# Minibinder variants against a Cytophagales STAS domain-containing protein

The target was a STAS domain-containing protein from Cytophagales.

Target sequence: MADTFLLLVFPMRTLTIHLGGHRDCMGLSLRGGCTSPADAAHLEQAINQLLVRAVPQAWIDCRGLHSLSWLGQQALLQADSKARASSTQLYWCGLSKSLLNELKDSGVSAQLTLCSAADFQGPQFLLASATA

Starting binder: DEDEEVGIKIEPNPDSDLYIIALYYRDKKTGFFLISSMPVTKEFAEKILKLLEKLPNKKLSEKDKERLKKLIMGDFSKEEIQKELVKILEEALQ

A model of the two together, with the target as the first chain:
Amino acid sequence: MADTFLLLVFPMRTLTIHLGGHRDCMGLSLRGGCTSPADAAHLEQAINQLLVRAVPQAWIDCRGLHSLSWLGQQALLQADSKARASSTQLYWCGLSKSLLNELKDSGVSAQLTLCSAADFQGPQFLLASATA
Amino acid sequence: DEDEEVGIKIEPNPDSDLYIIALYYRDKKTGFFLISSMPVTKEFAEKILKLLEKLPNKKLSEKDKERLKKLIMGDFSKEEIQKELVKILEEALQ
Repeated sequence: MADTFLLLVFPMRTLTIHLGGHRDCMGLSLRGGCTSPADAAHLEQAINQLLVRAVPQAWIDCRGLHSLSWLGQQALLQADSKARASSTQLYWCGLSKSLLNELKDSGVSAQLTLCSAADFQGPQFLLASATA
Repeated sequence: DEDEEVGIKIEPNPDSDLYIIALYYRDKKTGFFLISSMPVTKEFAEKILKLLEKLPNKKLSEKDKERLKKLIMGDFSKEEIQKELVKILEEALQ
């Protein structure tokens, strides 16, 4: 019999995305959670908008990303794969230790280029807007 | 200012009953841009669309554009953005 006494309640938050750029300096900031099919579609839409810009690299700020489902993890992989097919290298920066462990356990982290938050070289205003 | 563009775009999310609202800012001189997007309920999306349809010439005043720019550039929660967006549009109709 499954016992729910140790049920951990994680806040289920929708995905907010900030896409920004200036010339060749492009990035996204992901905030909330990427857990539902709607979140995955939202991310795909934002990545499509990014890739139209035809830049060689873009920086994904994940400091505000607090949850990923299996669908969310697959959405990250699909975004990265689509970017590579369009000759754009994505740098996934600032994932929490908890999320990094989840991605390591699933094997997804091996297919992404992961960086610390301090290594973010995308548009700095994406980070400043988080502190306004 | 003719060198700055702000706007609001609302589209259905193709894989859900939700809509995506996108607030955008662009500086035409420098090429700087920022698009902030979030899912919203159909009820909220319809409310915003009705307010937009009532705007004179479907345009925001320069004062209201500046308010929207600050909302886009600020560090606000989804709930704060939705509340302030409604307030900006309602006050623009007064």

All structures and binding outcomes here were computed rather than measured, and may be mistaken.

## 1. Positions 35 and 78

Changing binder isoleucine 35 to leucine and lysine 78 to arginine put the variant far behind the starting design in the prediction. Ile35, in strand 3, had paired backbones with target Leu19 and rested against it, while Lys78, in helix 3, had hydrogen-bonded to target Thr14. The variant could not be placed reliably, so neither conservative replacement could be singled out.

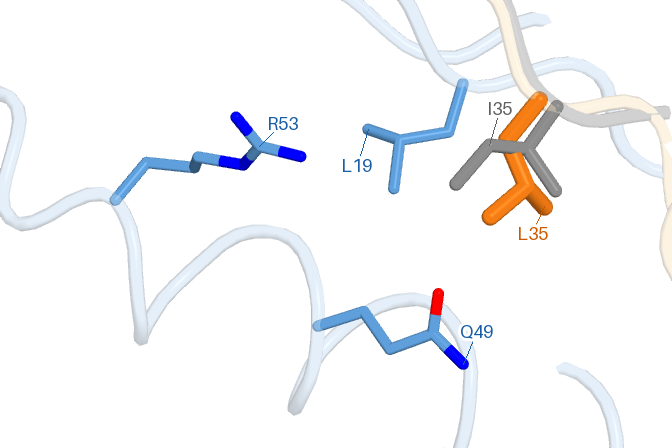
Isoleucine 35 to leucine, with the old side chain gray, the new one orange, and target Leu19, Gln49 and Arg53 blue. Only one of the repeated predictions is pictured each time, with dashes for its possible hydrogen bonds; the text counts only contacts that most of the models share.

## 2. Positions 39 and 75

The replacements proline 39 to arginine and aspartate 75 to glutamate came out far behind. Pro39, in strand 3, had lain against target Thr14, and loop residue Asp75 had formed a salt bridge with target Arg31 and touched Ser129. No dependable model of the complex emerged to explain the setback.

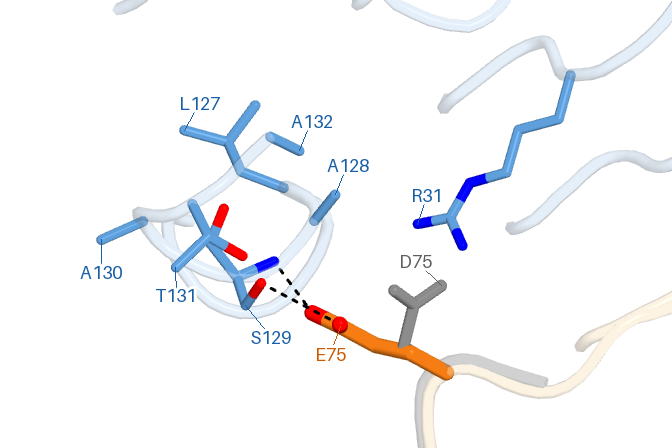
Aspartate 75 to glutamate, with target Arg31 and Leu127 through Ala132.

## 3. Positions 32 and 78

With phenylalanine 32 to lysine and lysine 78 to glutamine, the variant came out far ahead and became the running best. In strand 3, Lys32 kept the contact with target Phe125 and also reached His22. Gln78, whose amide can both donate and accept hydrogen bonds, bonded to target Thr16 as well as Thr14. Either gain might have outweighed the lost contact between binder Asp75 and target Ser129.

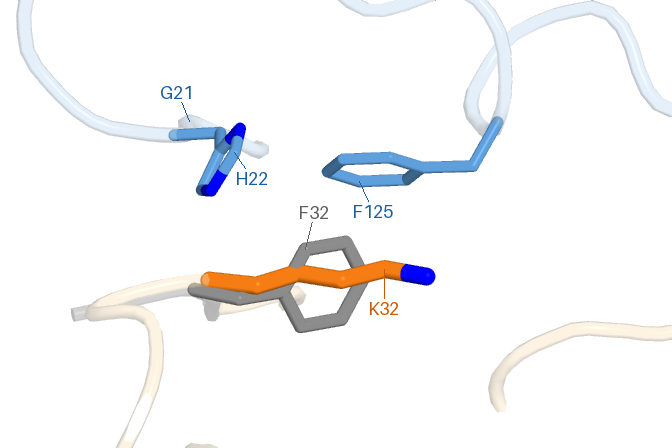
Phenylalanine 32 to lysine, with target Gly21, His22 and Phe125.

## 4. Positions 33 and 76

Phenylalanine 33 to serine, paired with phenylalanine 76 to tyrosine, fell far behind the running best. From strand 3, Phe33 had covered target Leu19, Gly20, Gly21, Met26 and Arg53, whereas serine kept only the backbone hydrogen bond to Gly21. Binder loop position 76 made no lasting contact either way, so losing the ring at 33 was the likelier cause.

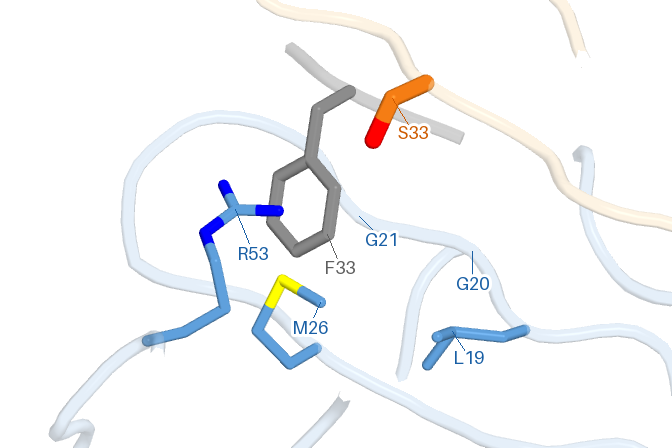
Phenylalanine 33 to serine, with target Leu19, Gly20, Gly21, Met26 and Arg53.

## 5. Positions 34 and 35

Combining leucine 34 to lysine with isoleucine 35 to leucine left the variant far behind. These strand 3 neighbours had contacted target Phe125 and Leu19, respectively, but the new complex was too uncertain to interpret. Both variants containing Leu35 had now behaved this way, which cast suspicion on it without isolating it.

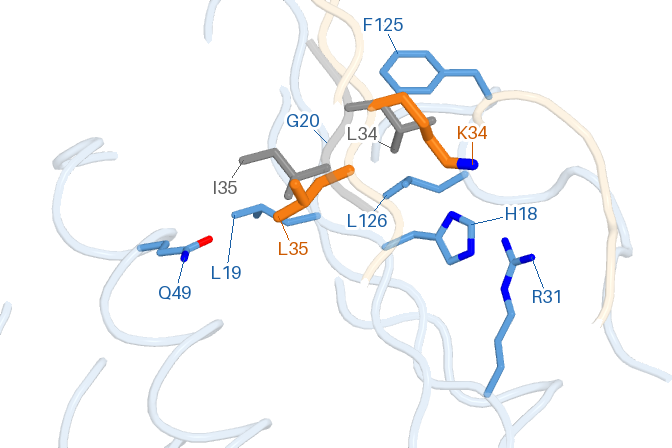
Leucine 34 to lysine and isoleucine 35 to leucine, overlaid on the earlier design's pose, near target His18, Leu19 and Phe125.

## 6. Position 35

On its own, isoleucine 35 to phenylalanine came out behind in the prediction. The backbone hydrogen bond to target Leu19 survived, but the packing against that residue disappeared. Hydrophobicity alone seemed insufficient, and isoleucine's beta-branched shape, which favors strands, may have mattered.

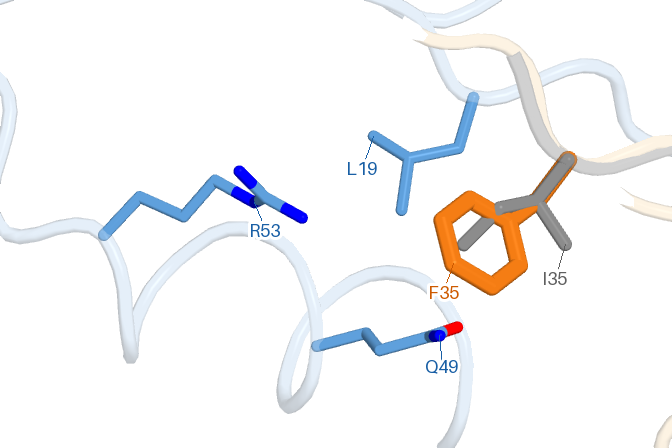
Isoleucine 35 to phenylalanine, with target Leu19, Gln49 and Arg53.

## 7. Position 41

The replacement threonine 41 to serine finished about level with the running best and was not kept. Neither residue at this strand 3 position held a contact with the target, consistent with the methyl group being dispensable.

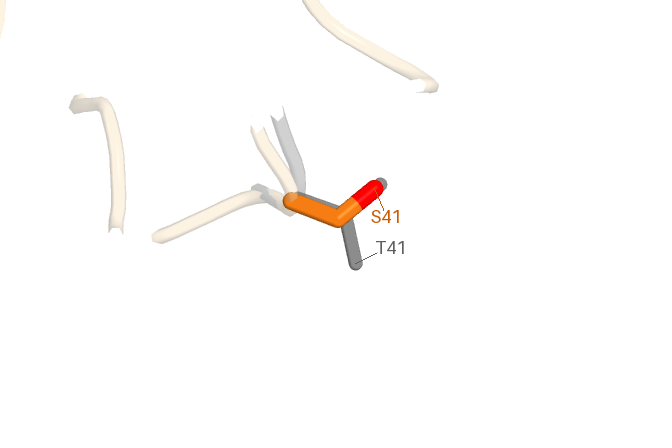
Threonine 41 to serine, with no target residue near enough to draw.

## 8. Position 39

Proline 39 to leucine came out ahead and was carried forward. Where proline had met only target Thr14, leucine also reached Ala38, Asp39 and His42 on a target helix. Its longer nonpolar side chain probably filled space that the compact proline ring had left open.

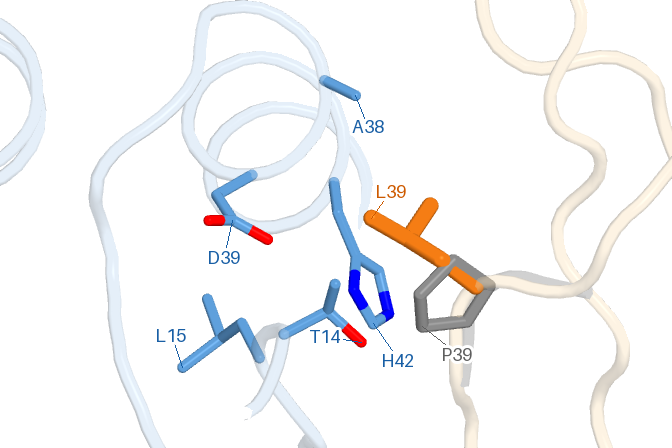
Proline 39 to leucine, with target Thr14, Ala38, Asp39 and His42.

## 9. Positions 35 and 39

A variant carrying isoleucine 35 to aspartate and leucine 39 to isoleucine landed behind the new running best. Asp35 preserved the backbone bond to target Leu19 but no longer nestled against it, plausibly because a carboxylate suits a nonpolar neighbour poorly. Ile39 held the target helix but lost target Thr14. Either loss could have been responsible, and a hydrogen bond gained from binder Ser37 to the backbone of target Ile17 did not compensate.

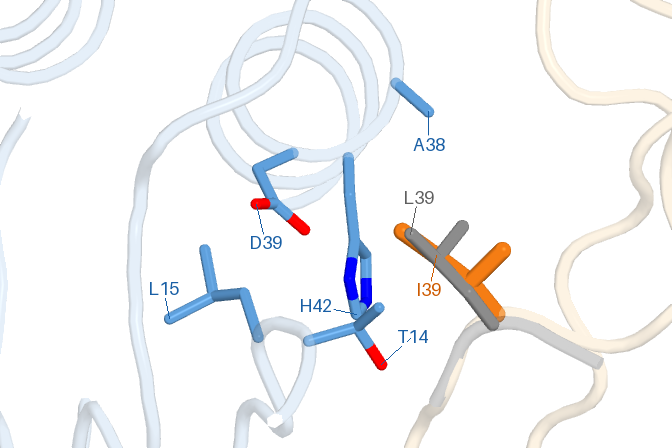
Leucine 39 to isoleucine, with target Thr14, Ala38, Asp39 and His42.

## 10. Positions 38 and 73

Together, methionine 38 to glutamine and methionine 73 to phenylalanine moved ahead in the prediction, and both joined the running best. In strand 3, Gln38 only grazed target Leu15, Thr16 and His42, as methionine had. In helix 2, Phe73 settled against target Phe125 and Thr131, where Met73 had made no persistent contact. Binder Ser36 and the backbone of binder Ile72 also picked up hydrogen bonds to target His18. The aromatic contact looked the likelier contributor, though neither replacement was tested alone.

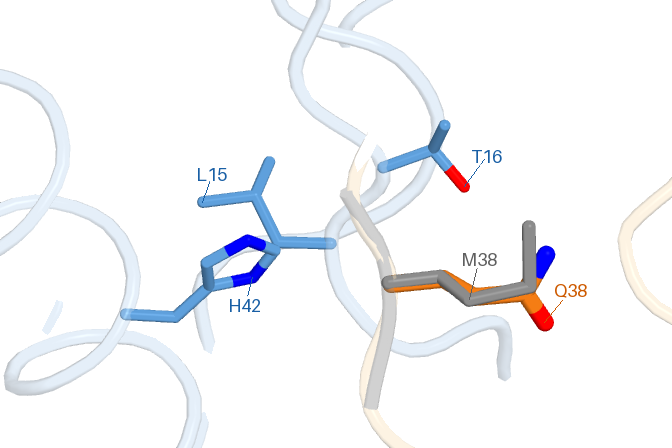
Methionine 38 to glutamine, with target Leu15, Thr16 and His42.

## 11. Position 57

Changing asparagine 57 to serine left the prediction essentially unchanged, and the running best stood. This loop position did not engage the target before or after. Elsewhere, binder Asp75 gained a hydrogen bond to the backbone of target Ala130, without apparent benefit.

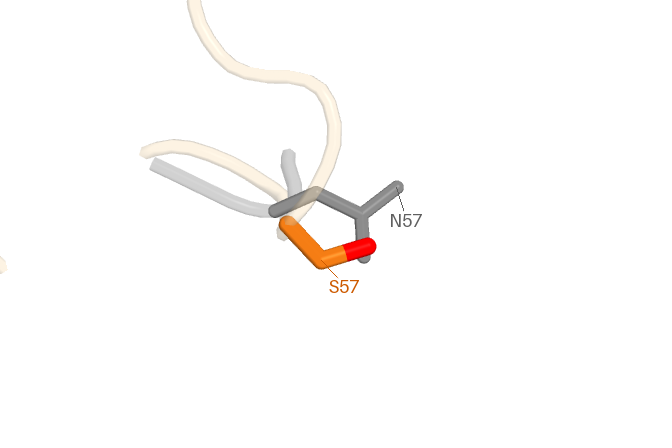
Asparagine 57 to serine, with no target residue close enough to show.

## 12. Positions 38 and 73

Glutamine 38 to phenylalanine with phenylalanine 73 to isoleucine came out behind. Phe38 still only brushed the target, while Ile73 gave up target Phe125 and Thr131. Target His18 also lost its packing with binder Leu34 and Ser36 and its hydrogen bond with binder Ile72. This supported a role for the ring at 73, although a cost from Phe38 could not be excluded.

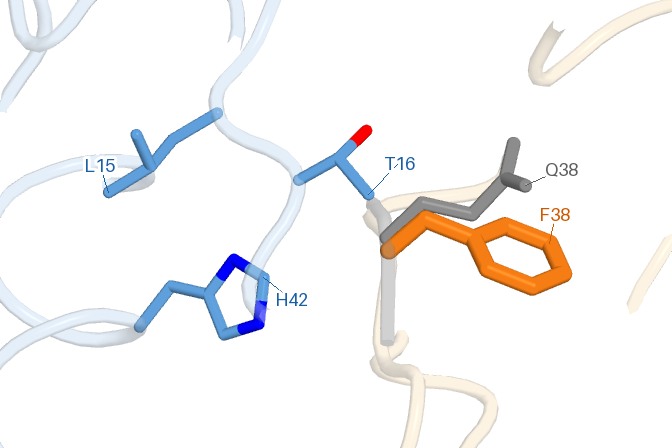
Glutamine 38 to phenylalanine, with target Leu15, Thr16 and His42.

## 13. Positions 11 and 30

The pair glutamate 11 to serine and threonine 30 to leucine roughly tied with the running best and was set aside. In strand 1, Ser11 dropped a faint contact with target Gln45. In a loop, Leu30 made a backbone hydrogen bond to target His22, which Thr30 had only skimmed, and binder Gly31 paired backbones with target Arg23. Binder Lys32 lost target His22, so gains and losses may have cancelled.

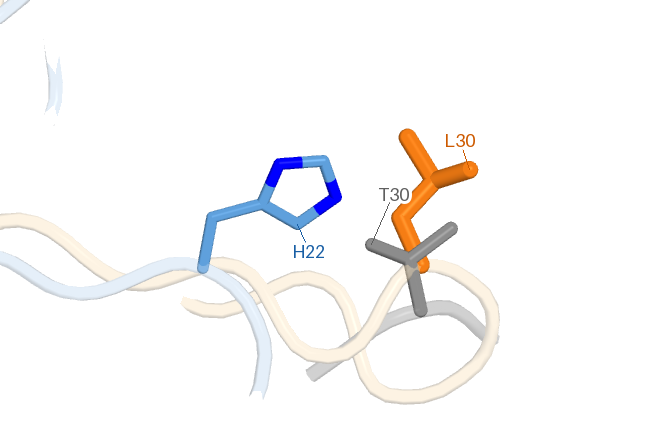
Threonine 30 to leucine, with target His22.

## 14. Positions 33 and 69

Phenylalanine 33 to tryptophan plus lysine 69 to threonine came out about even, and neither was adopted. Trp33 retained all of phenylalanine's contacts, suggesting room for a larger ring, and position 69 in helix 2 stayed out of the interface. Binder Lys32, Ile35 and Ile72 lost interactions with target His22, Leu19 and His18, respectively, at no evident net cost. Lost Leu19 packing might therefore not fully explain the earlier results at position 35.

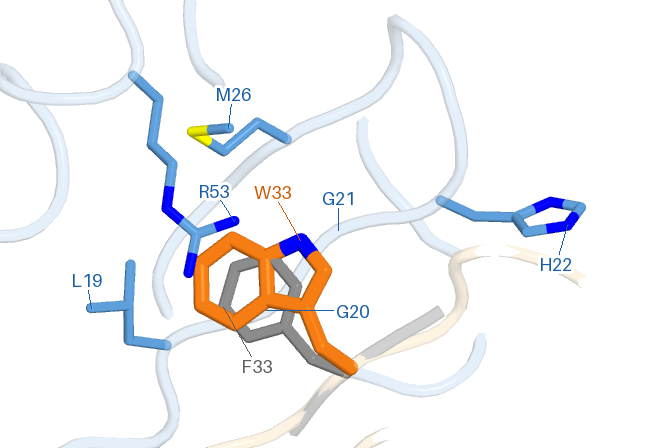
Phenylalanine 33 to tryptophan, with target Leu19 through His22, Met26 and Arg53.

## 15. Position 74

After the replacement glycine 74 to asparagine, the variant was neither clearly ahead nor behind, so glycine stayed. This loop glycine had lightly touched target His18 and Arg31, and asparagine kept only a glancing contact with His18. The added amide apparently found no useful partner.

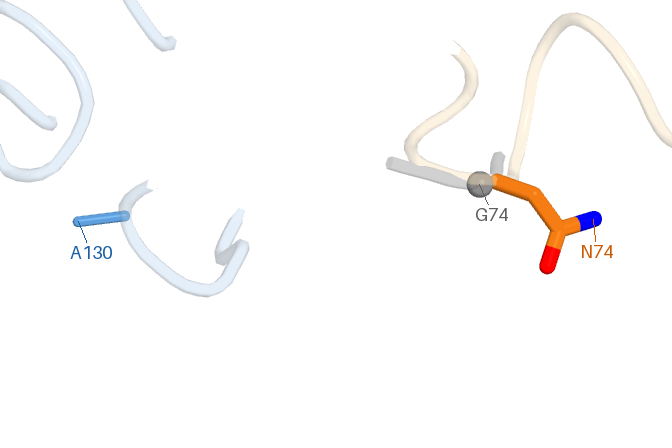
Glycine 74 to asparagine, with target Ala130.

## 16. Positions 33 and 34

The prediction placed phenylalanine 33 to valine with leucine 34 to valine behind the running best. Like serine before it, Val33 kept only the backbone bond to target Gly21. Val34 held target Phe125 but lost His18, and binder Asn13 lost its hydrogen bond to the backbone of target Ala38. Valine suits strands but was probably too short at one or both positions.

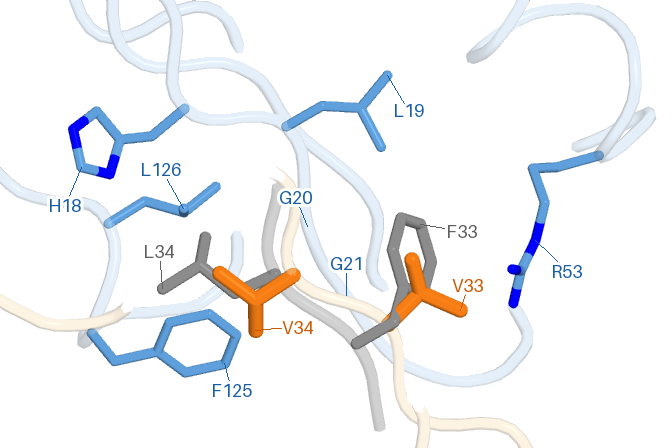
Phenylalanine 33 to valine and leucine 34 to valine, with target His18 through Gly21, Arg53 and Phe125.

## The final design

The overall best was variant 10, which came out far ahead of the start in the prediction. It carried Lys32, Gln38, Leu39, Phe73 and Gln78, and its interface was modelled with confidence.

Final binder: DEDEEVGIKIEPNPDSDLYIIALYYRDKKTGKFLISSQLVTKEFAEKILKLLEKLPNKKLSEKDKERLKKLIFGDFSQEEIQKELVKILEEALQ

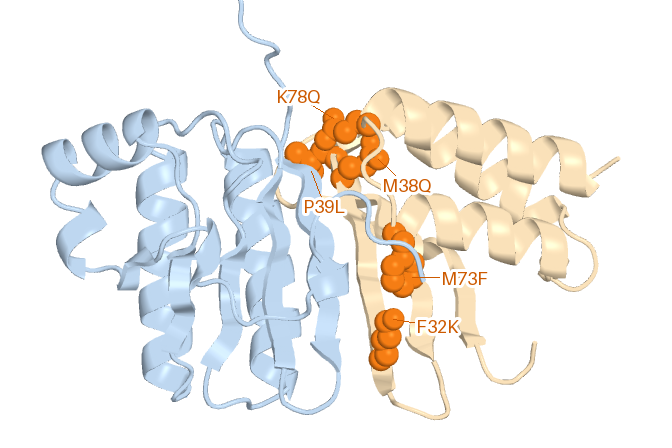
The final complex, with the target pale blue, the binder pale orange, and side chains differing from the start as orange spheres.

## What this target wants from a binder

The predictions favored a binder strand paired with the target's, through backbone hydrogen bonds from binder Phe33, Ile35 and Ser37 to target Gly21, Leu19 and Ile17. Along it, they favored an aromatic ring at 33 over the target patch around Gly20 and Met26, isoleucine at 35, and leucine at 39 spanning target Thr14 and the helix bearing His42. Leucine at 34 reached target His18 and Phe125.

On the evidence of paired replacements, the predictions also favored lysine at 32 and phenylalanine at 73, both beside target Phe125, and a glutamine at 78 that hydrogen-bonded to target Thr14 and Thr16. Binder Asp75 retained its salt bridge to target Arg31.

The predictions argued against phenylalanine at 35 and, from paired replacements, against small side chains at 33, leucine or aspartate at 35, and isoleucine at 73. Lysine or valine at 34, arginine or isoleucine at 39, glutamate at 75 and arginine at 78 appeared only in pairs that fell behind, so their individual effects remained unresolved.